# Minibinder substitutions at the surface of a DUF427 protein

The surface covered by the binder runs from the target's N-terminal tail, along an exposed strand and its adjoining loop, to a patch of aromatic and basic side chains. The target is a DUF427 domain-containing protein from Alphaproteobacteria, possibly a single domain of it, and the minibinder has 67 residues.

Target sequence: MTAQCLDKDIKISPIKGRAHVLFDGAEIASSTKAMQLDEPGSPLRIYFPREDIQPSILEETETRTHCPYKGEAWYCTIKTLTATGTDQVWYYPDPCPLVEPIRDMLAFWGDRIEVRLSEV

Starting binder: QEVRIKLERDKKGRLFTIIMIPGPEPPDSTEPGYPTHYAAPANSEEYRELLAEVKREYPDFEFVEVR

Predicted complex (target, then binder):
């Protein structure tokens, strides 16, 4: 696609403390290096370095979406012994310049996902 | 099955055409049911090229202008 990157008042900053992701009640990610993304009109999102995700639970999928402010999102399915979270993880391998700090970092959303912050 | 097209203005008042493509509900979209958005300046060659490319990728969809 030949689309442009547009400008928006998006703010990205390191989190304070520790961020956690729970899937189906089990912790699958824990990081003190996660980034907070604040996009006008959208919920606050937490992006995690891939190294801070429990290994071997993410499967790449063919799902792609595009945002004119962030670029093309690539998706993973969460697959544990007890549950599957189809396309509940995304990342930007080639983000728009505005959101370069979250390149390749993972965000989580959807059914059975809980994102928590602890230790201010 | 429709692709939606609308006009929007940016912070500087410049007019853009947004092409919105239907798909499964993604967590990072502001338009329910339309996870993928592409933008180009209104009435531009970039827009005509983008629209042609989208029509090649989604040949069986209706294209509908909204708002």
């Amino acid at each position: 696609m030949t689309a442009q990157c547009l400008d928006k008042d998006i703010k990205i900053s390191p989190i304070k403390g520790r961020a956690h992701v729970l899937f189906d009640g089990a912790e699958i990610a824990s990081s003190t290096k996660a980034m907070q993304l604040d996009e006008p009109g959208s919920p606050l999102r937490i992006y995690f370095p891939r190294e801070d995700i429990q290994p071997s639970i993410l499967e790449e999928t063919e799902t792609r979406t595009h945002c004119p402010y962030k670029g093309e999102a690539w998706y993973c399915t969460i697959k544990t012994l007890t549950a599957t979270g189809t396309d509940q993880v995304w990342y930007y391998p080639d983000p728009c310049p505005l959101v370069e700090p979250i390149r390749d970092m993972l965000a989580f959303w959807g059914d059975r996902i809980e994102v928590r912050l602890s230790e201010v | 099955q429709e692709v939606r097209i609308k006009l929007e203005r940016d912070k500087k008042g410049r007019l853009f055409t947004i092409i919105m493509i239907p798909g499964p509900e993604p967590p990072d979209s502001t338009e329910p049911g339309y996870p993928t958005h592409y933008a180009a300046p209104a009435n531009s060659e970039e827009y005509r090229e983008l629209l042609a490319e989208v029509k090649r990728e989604y040949p069986d969809f209706e294209f509908v202008e909204v708002r």

All structures and binding outcomes here are predictions from modeled interfaces, and none is a measurement.

In the starting model, the binder's third strand pairs with target His66, while its first helix lies against target Met1. A binder loop carrying Pro27 and Asp28 reaches target Arg45, Lys70 and Trp90. Each design makes one substitution in the incumbent, the best binder so far, and is compared with it.

## p.Glu53Gln

In our computational screen, p.Glu53Gln is predicted to leave binding about unchanged. Glu53, in the binder's first helix, rests against target Met1 and hydrogen-bonds to its backbone. Glutamine keeps the contact without the bond, and binder Lys11 gains a salt bridge to target Asp7. The lost bond may be minor or offset. The starting binder remains the incumbent.

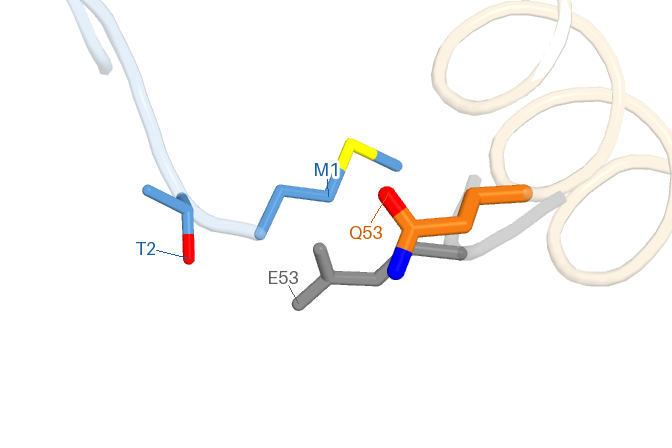
Close-up of p.Glu53Gln near target Met1 and Thr2, with the old side chain in gray, the new one in orange and target residues in blue. Only one of the repeated predictions is pictured each time, with dashes for its possible hydrogen bonds; the text goes by what most predictions agree on, which may be fewer bonds.

## p.Thr36Asp

The p.Thr36Asp substitution doesn't appreciably move predicted binding. Thr36, in the binder's third strand, touches target His66 and hydrogen-bonds to its backbone. Aspartate leans toward target Thr65 but preserves that bond, which suggests that another short polar side chain can do the job. Threonine stays.

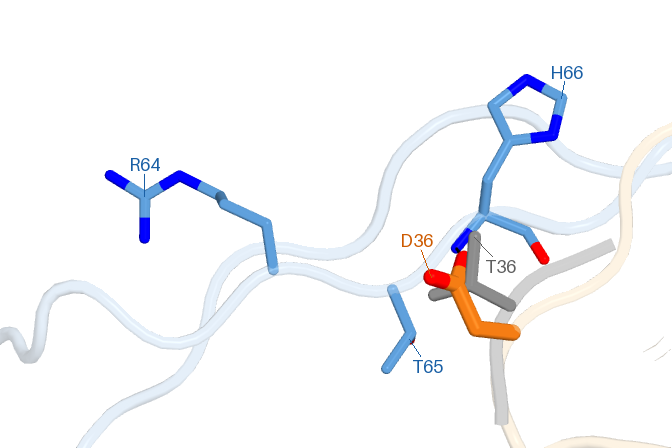
Close-up of p.Thr36Asp with target Arg64, Thr65 and His66.

## p.Pro26Trp

In this binder, p.Pro26Trp does little to alter modeled binding. Pro26, in a binder loop, only grazes target Tyr75 and Trp109, whereas tryptophan settles against target Tyr75 and Trp90. An aromatic ring is a natural partner for these residues, and the contacts don't explain why it brings no gain. It is not adopted.

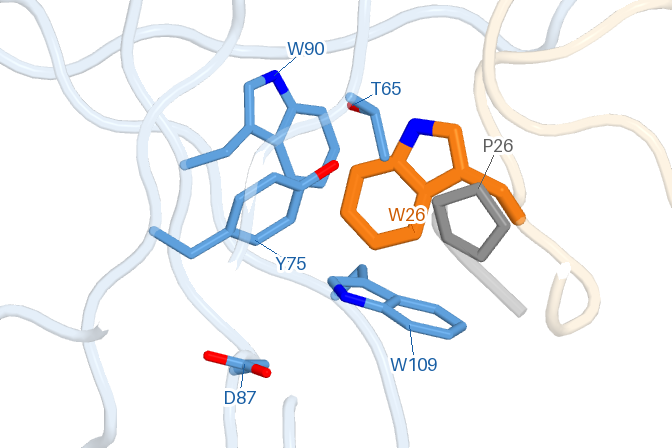
Close-up of p.Pro26Trp among target Tyr75, Trp90 and Trp109.

## p.Glu49Leu

The p.Glu49Leu form of the binder is expected to grip the target about as tightly as the incumbent. Glu49, in the binder's first helix, just brushes target Thr2, and leucine finds no lasting partner. A hydrophobic side chain presumably has nothing to bury itself against here, and glutamate is kept.

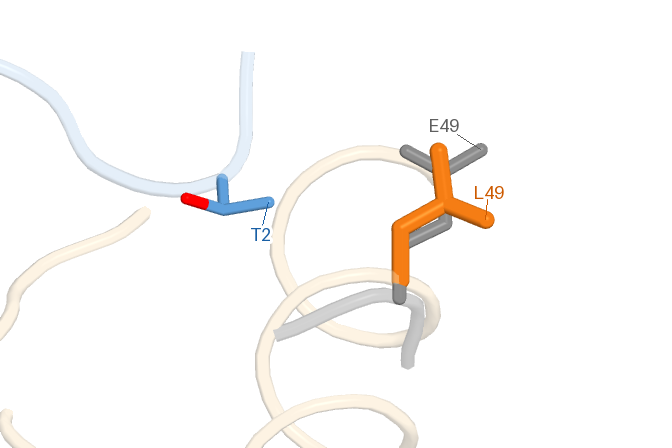
Close-up of p.Glu49Leu beside target Thr2.

## p.Lys11Ala

With p.Lys11Ala in place, computed binding stays roughly level. Binder Lys11 sits in a loop and skims target Asp9. Alanine instead touches target Asp7, as does binder Lys12. That same aspartate gains a salt bridge with binder Arg14 but also a like-charged neighbor in binder Asp10, so the effects may cancel. The incumbent stands.

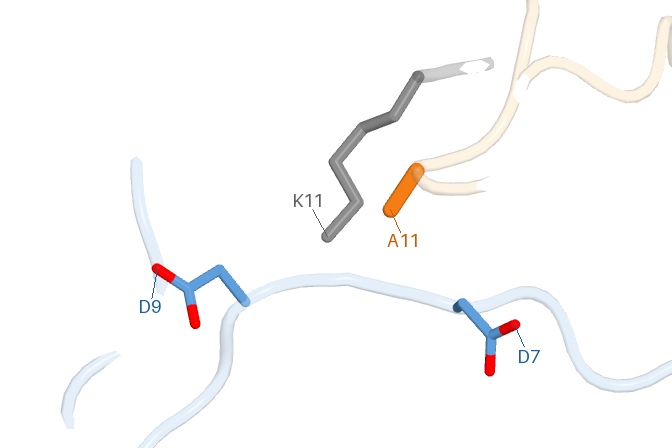
Close-up of p.Lys11Ala with target Asp7 and Asp9.

## p.Glu25Gln

Our screen predicts that p.Glu25Gln strengthens binding. Glu25, in a binder loop, has only marginal contact with target Trp109, while glutamine lies against target Thr63, Thr65 and Tyr75. A neutral amide costs less to shield from water than a carboxylate, which may let it settle on this uncharged patch. This design becomes the incumbent.

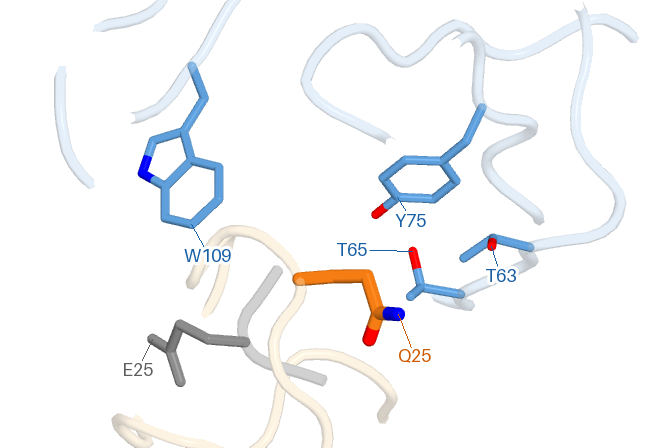
Close-up of p.Glu25Gln with target Thr63, Thr65, Tyr75 and Trp109.

## p.Tyr38Thr

The p.Tyr38Thr substitution severely impairs predicted binding. Tyr38, in the binder's third strand, contacts target Met1, Ala3 and His66, linking the target's tail to its exposed strand. With threonine, the binder cannot be placed reliably, so there are no new contacts to interpret. The short side chain probably cannot span the space that the ring fills. Tyrosine is retained.

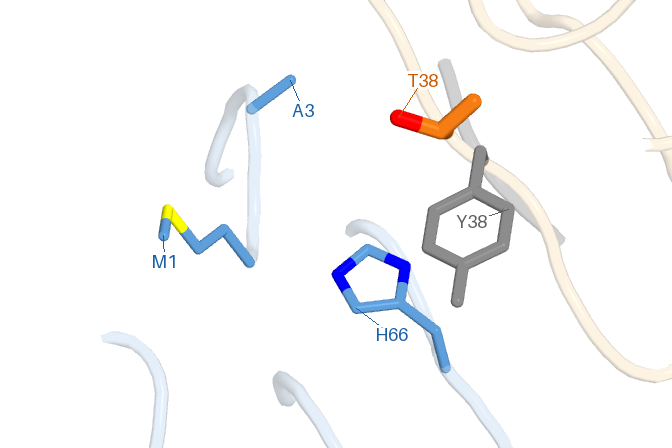
Close-up of p.Tyr38Thr with target Met1, Ala3 and His66.

## p.Glu46Tyr

In this binder, p.Glu46Tyr makes no clear difference to modeled binding. Glu46, in the binder's first helix, scarcely reaches target Gln4. Tyrosine meets target Met1 and hydrogen-bonds to the backbone of target Thr2 and Ala3. These additions may merely replace bonds to water, though the contacts alone don't account for the flat result. Glutamate stays.

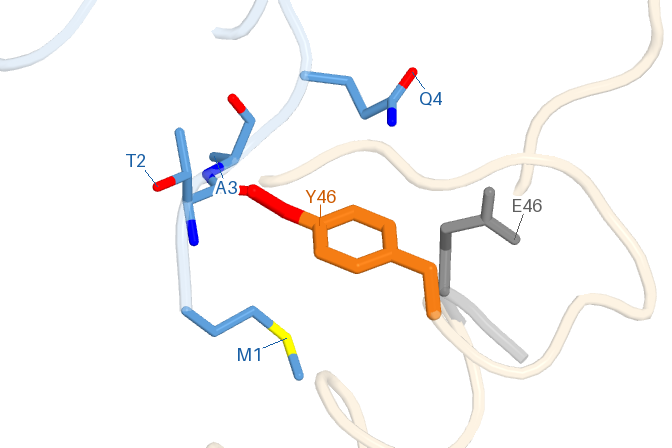
Close-up of p.Glu46Tyr along target Met1, Thr2, Ala3 and Gln4.

## p.Pro26Ile

The p.Pro26Ile form is predicted to grip the target less tightly. In the current incumbent, binder Pro26 nestles against target Tyr75, Trp90 and Trp109. Isoleucine keeps only Trp109, and a new backbone hydrogen bond between binder Ala39 and target Gln4 does not make up the difference. Since the larger tryptophan is tolerated, the trouble is more likely branching close to the backbone than size. Proline remains.

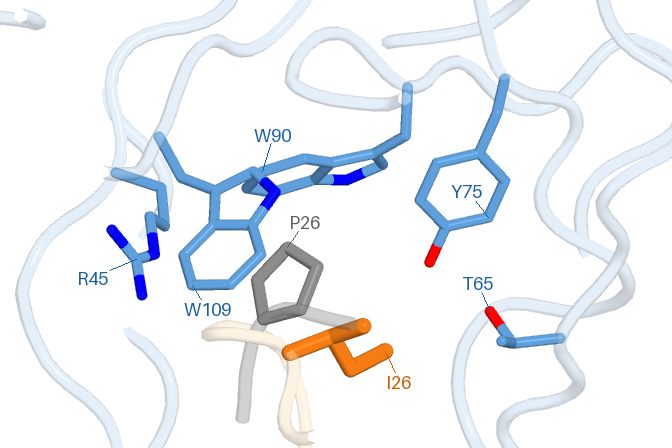
Close-up of p.Pro26Ile with target Tyr75, Trp90 and Trp109.

## p.His37Gly

With p.His37Gly in place, predicted binding rises. His37, in the binder's third strand, hydrogen-bonds through its backbone to target His66 and touches target Pro68. Glycine keeps the backbone bonds and gives up the Pro68 contact, while binder Ile18 now reaches target Leu6 and Pro68. Removing the imidazole plausibly lets the hydrophobic surfaces move closer together. This design takes over as the incumbent.

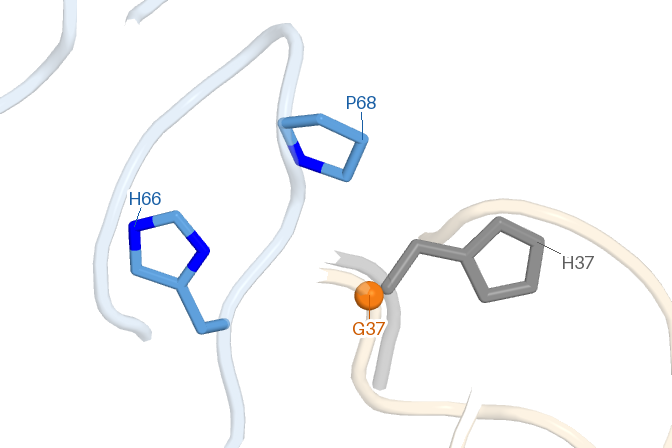
Close-up of p.His37Gly with target His66 and Pro68.

## p.Phe16Tyr

In the computational screen, p.Phe16Tyr leaves binding essentially unchanged. Phe16, in the binder's second strand, rests on target Leu6, and tyrosine does the same, although binder Ile18 loses touch with target Pro68. The shared aromatic ring appears to supply the useful contact, with no evident benefit from the hydroxyl. Phenylalanine is kept.

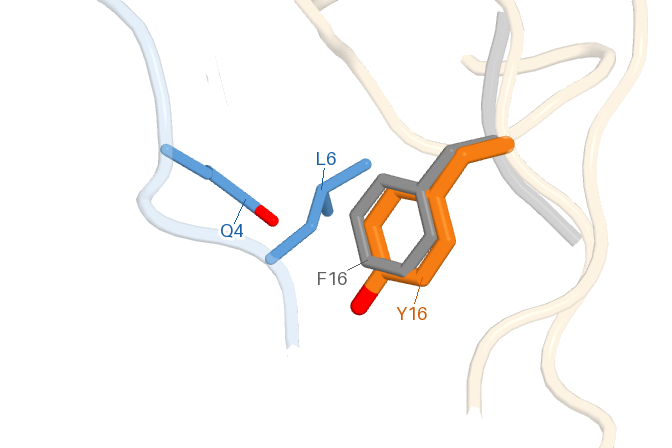
Close-up of p.Phe16Tyr with target Gln4 and Leu6.

## p.Thr30Phe

The p.Thr30Phe substitution greatly improves predicted binding. Thr30, in a binder loop, touches only target Pro68, whereas phenylalanine spreads across target Cys67, Pro68 and Tyr69. A flat, nonpolar ring suits this sulfur, proline and aromatic surface, and covering it probably drives the gain. The binder loop also resettles: Pro26 takes over target Thr63 and Thr65 from Gln25, and Pro27 reaches target Tyr75. This design is the new incumbent.

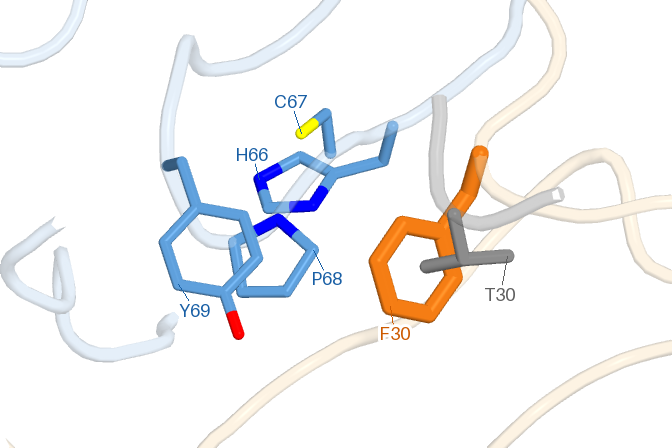
Close-up of p.Thr30Phe with target His66, Cys67, Pro68 and Tyr69.

## p.Pro26Gln

In this binder, p.Pro26Gln does not noticeably alter computed binding. Binder Pro26 now lies against target Thr63, Thr65 and Tyr75, and glutamine keeps the same partners. Like tryptophan, and unlike isoleucine, it is unbranched at the beta carbon and reaches Tyr75. Shape may therefore matter more than polarity, although each substitution is made in a different incumbent. Proline stays.

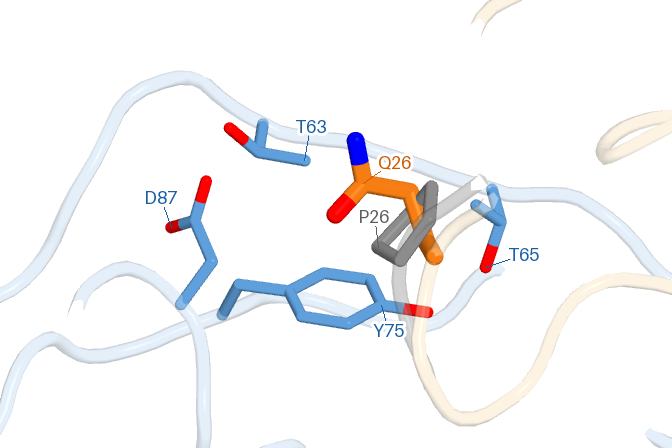
Close-up of p.Pro26Gln with target Thr63, Thr65, Tyr75 and Asp87.

## p.Thr36His

The p.Thr36His form is expected to grip the target far less tightly. Binder Thr36 hydrogen-bonds to the backbone of target His66, but histidine bonds to that of target Arg64 and lies against Arg64 and Thr65. Binder Pro35 gains a backbone bond with target His66, and binder Phe30 loses target Tyr69. The ring seems to disturb an alignment that the shorter threonine and aspartate both maintain. The incumbent is unchanged.

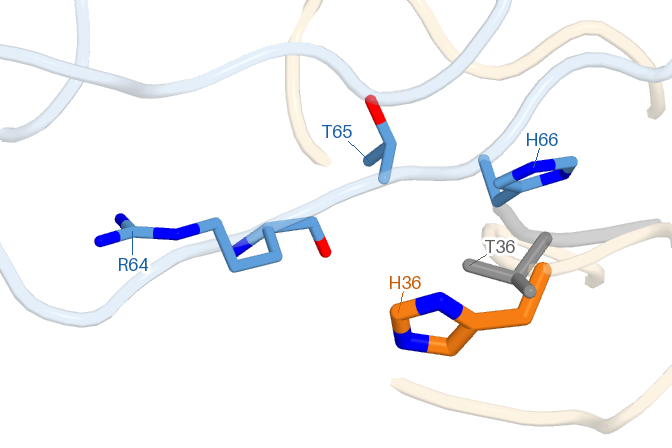
Close-up of p.Thr36His with target Arg64, Thr65 and His66.

## p.Pro35Ser

With p.Pro35Ser in place, modeled binding falls sharply. Binder Pro35, in the loop just before the third strand, only skims target Thr65 and His66. Serine does contact Thr65, but losses appear elsewhere: binder Ile18 leaves target Pro68, binder Pro26 leaves target Thr63, and binder Asp28 loses its salt bridge to target Arg45. Proline's rigidity probably holds the loop in shape, so a residue can matter with little contact of its own. Proline is retained.

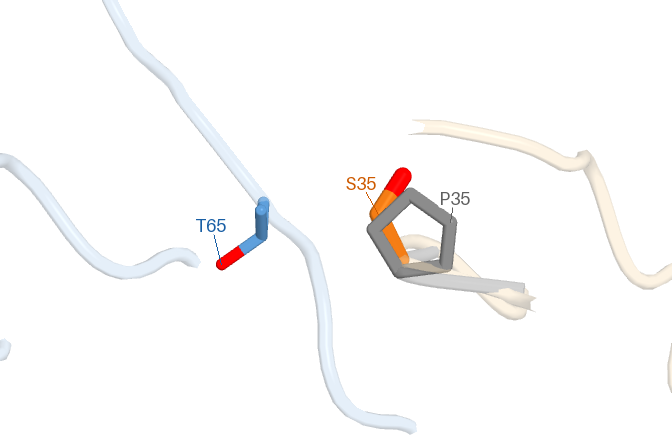
Close-up of p.Pro35Ser beside target Thr65.

## p.Arg14Lys

Our screen predicts about the same binding with p.Arg14Lys. At this position in the binder's second strand, neither arginine nor lysine makes a persistent contact with the target. The substitution also preserves the positive charge, so little change is to be expected. Arginine stays.

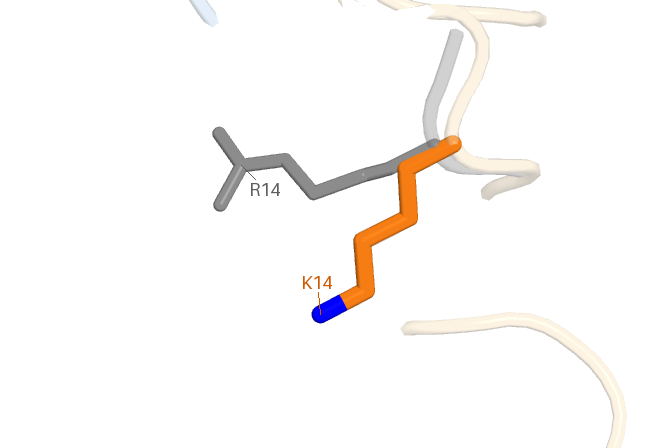
Close-up of p.Arg14Lys, with no target residue near enough to be drawn.

## p.Asp28Met

The p.Asp28Met substitution impairs predicted binding. Binder Asp28 forms salt bridges with target Arg45 and Lys70, hydrogen-bonds to target Trp90 and Tyr92, and bonds through its backbone to target Tyr75. Methionine has only a backbone hydrogen bond to target Ser42, and binder Pro26 shifts from target Thr63, Thr65 and Tyr75 to Trp109. This cluster of positive charges and hydrogen-bond donors apparently favors a carboxylate, which a nonpolar side chain cannot mimic. Aspartate is kept.

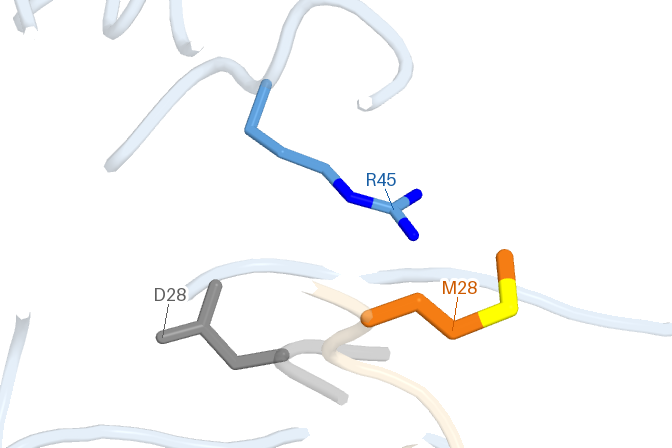
Close-up of p.Asp28Met near target Arg45, with the old binder superimposed on the new pose.

## p.Leu50Ile

In this binder, p.Leu50Ile reduces computed binding. Leu50, in the binder's first helix, lies against target Met1. Isoleucine keeps that contact and adds target Ala3, but binder Val54 loses Met1. The different branching may spoil the fit around the methionine, and isoleucine is also somewhat less suited to helices. Leucine remains.

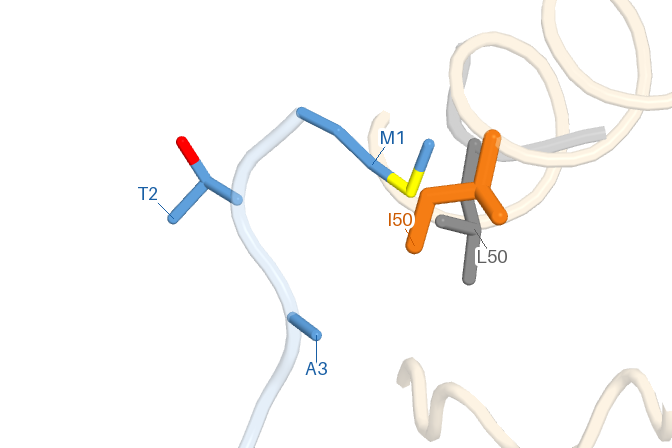
Close-up of p.Leu50Ile with target Met1, Thr2 and Ala3.

## p.Phe16Lys

The p.Phe16Lys form is predicted to grip the target much less tightly. Binder Phe16 covers target Gln4 and Leu6 in the incumbent, while the lysine design yields no trustworthy placement from which to read contacts. Given that tyrosine is tolerated, the likely cause is the loss of the ring and the arrival of a charge beside hydrophobic Leu6. Phenylalanine stays.

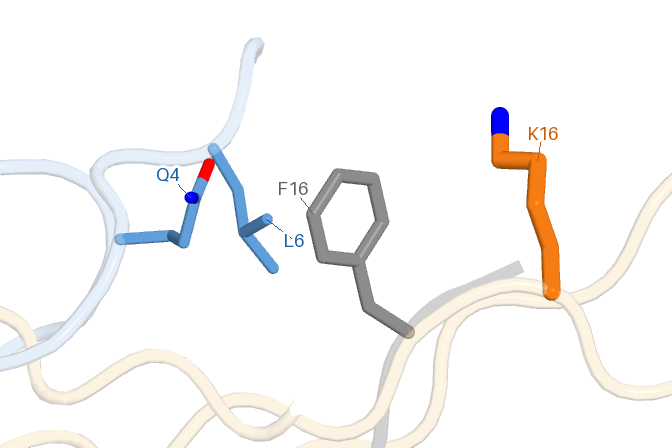
Close-up of p.Phe16Lys with target Gln4 and Leu6, the variant overlaid on the earlier design's pose.

## The resulting binder

The best design overall combines p.Glu25Gln, p.His37Gly and p.Thr30Phe. It is predicted to bind far better than the starting binder, and its interface is modeled with confidence.

Final sequence: QEVRIKLERDKKGRLFTIIMIPGPQPPDSFEPGYPTGYAAPANSEEYRELLAEVKREYPDFEFVEVR

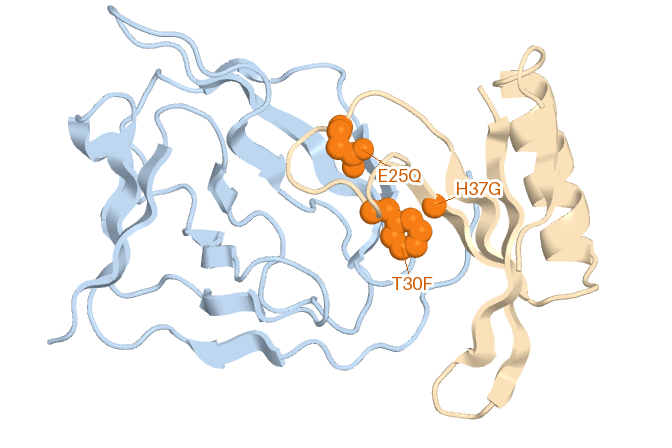
The whole final complex, with the target in pale blue, the binder in pale orange and the side chains that differ from the start as orange spheres.

## What this target wants from a binder

The predictions favor aromatic rings at binder position 30, over target Cys67, Pro68 and Tyr69; at 38, between target Met1, Ala3 and His66; and at 16, against target Leu6. Leucine is preferred to isoleucine at binder position 50, beside target Met1.

Along target His66, the models favor backbone pairing, with a short hydrogen-bonding side chain at binder position 36 and glycine at 37. The binder's preceding loop does best with aspartate at 28, facing target Arg45 and Lys70, and with proline at 35. Glutamine is favored over glutamate at 25, though it has no steady contact in the final model. Position 26 accepts proline, glutamine or tryptophan in the designs tested.

The predictions argue against shrinking binder Tyr38, placing lysine at 16 or a bulky ring at 36, loosening the loop at 35, making 28 nonpolar, and using isoleucine at 26 or 50. The substitutions tried at binder positions 11, 14, 46, 49 and 53 bring no clear predicted gain, even where they add contacts.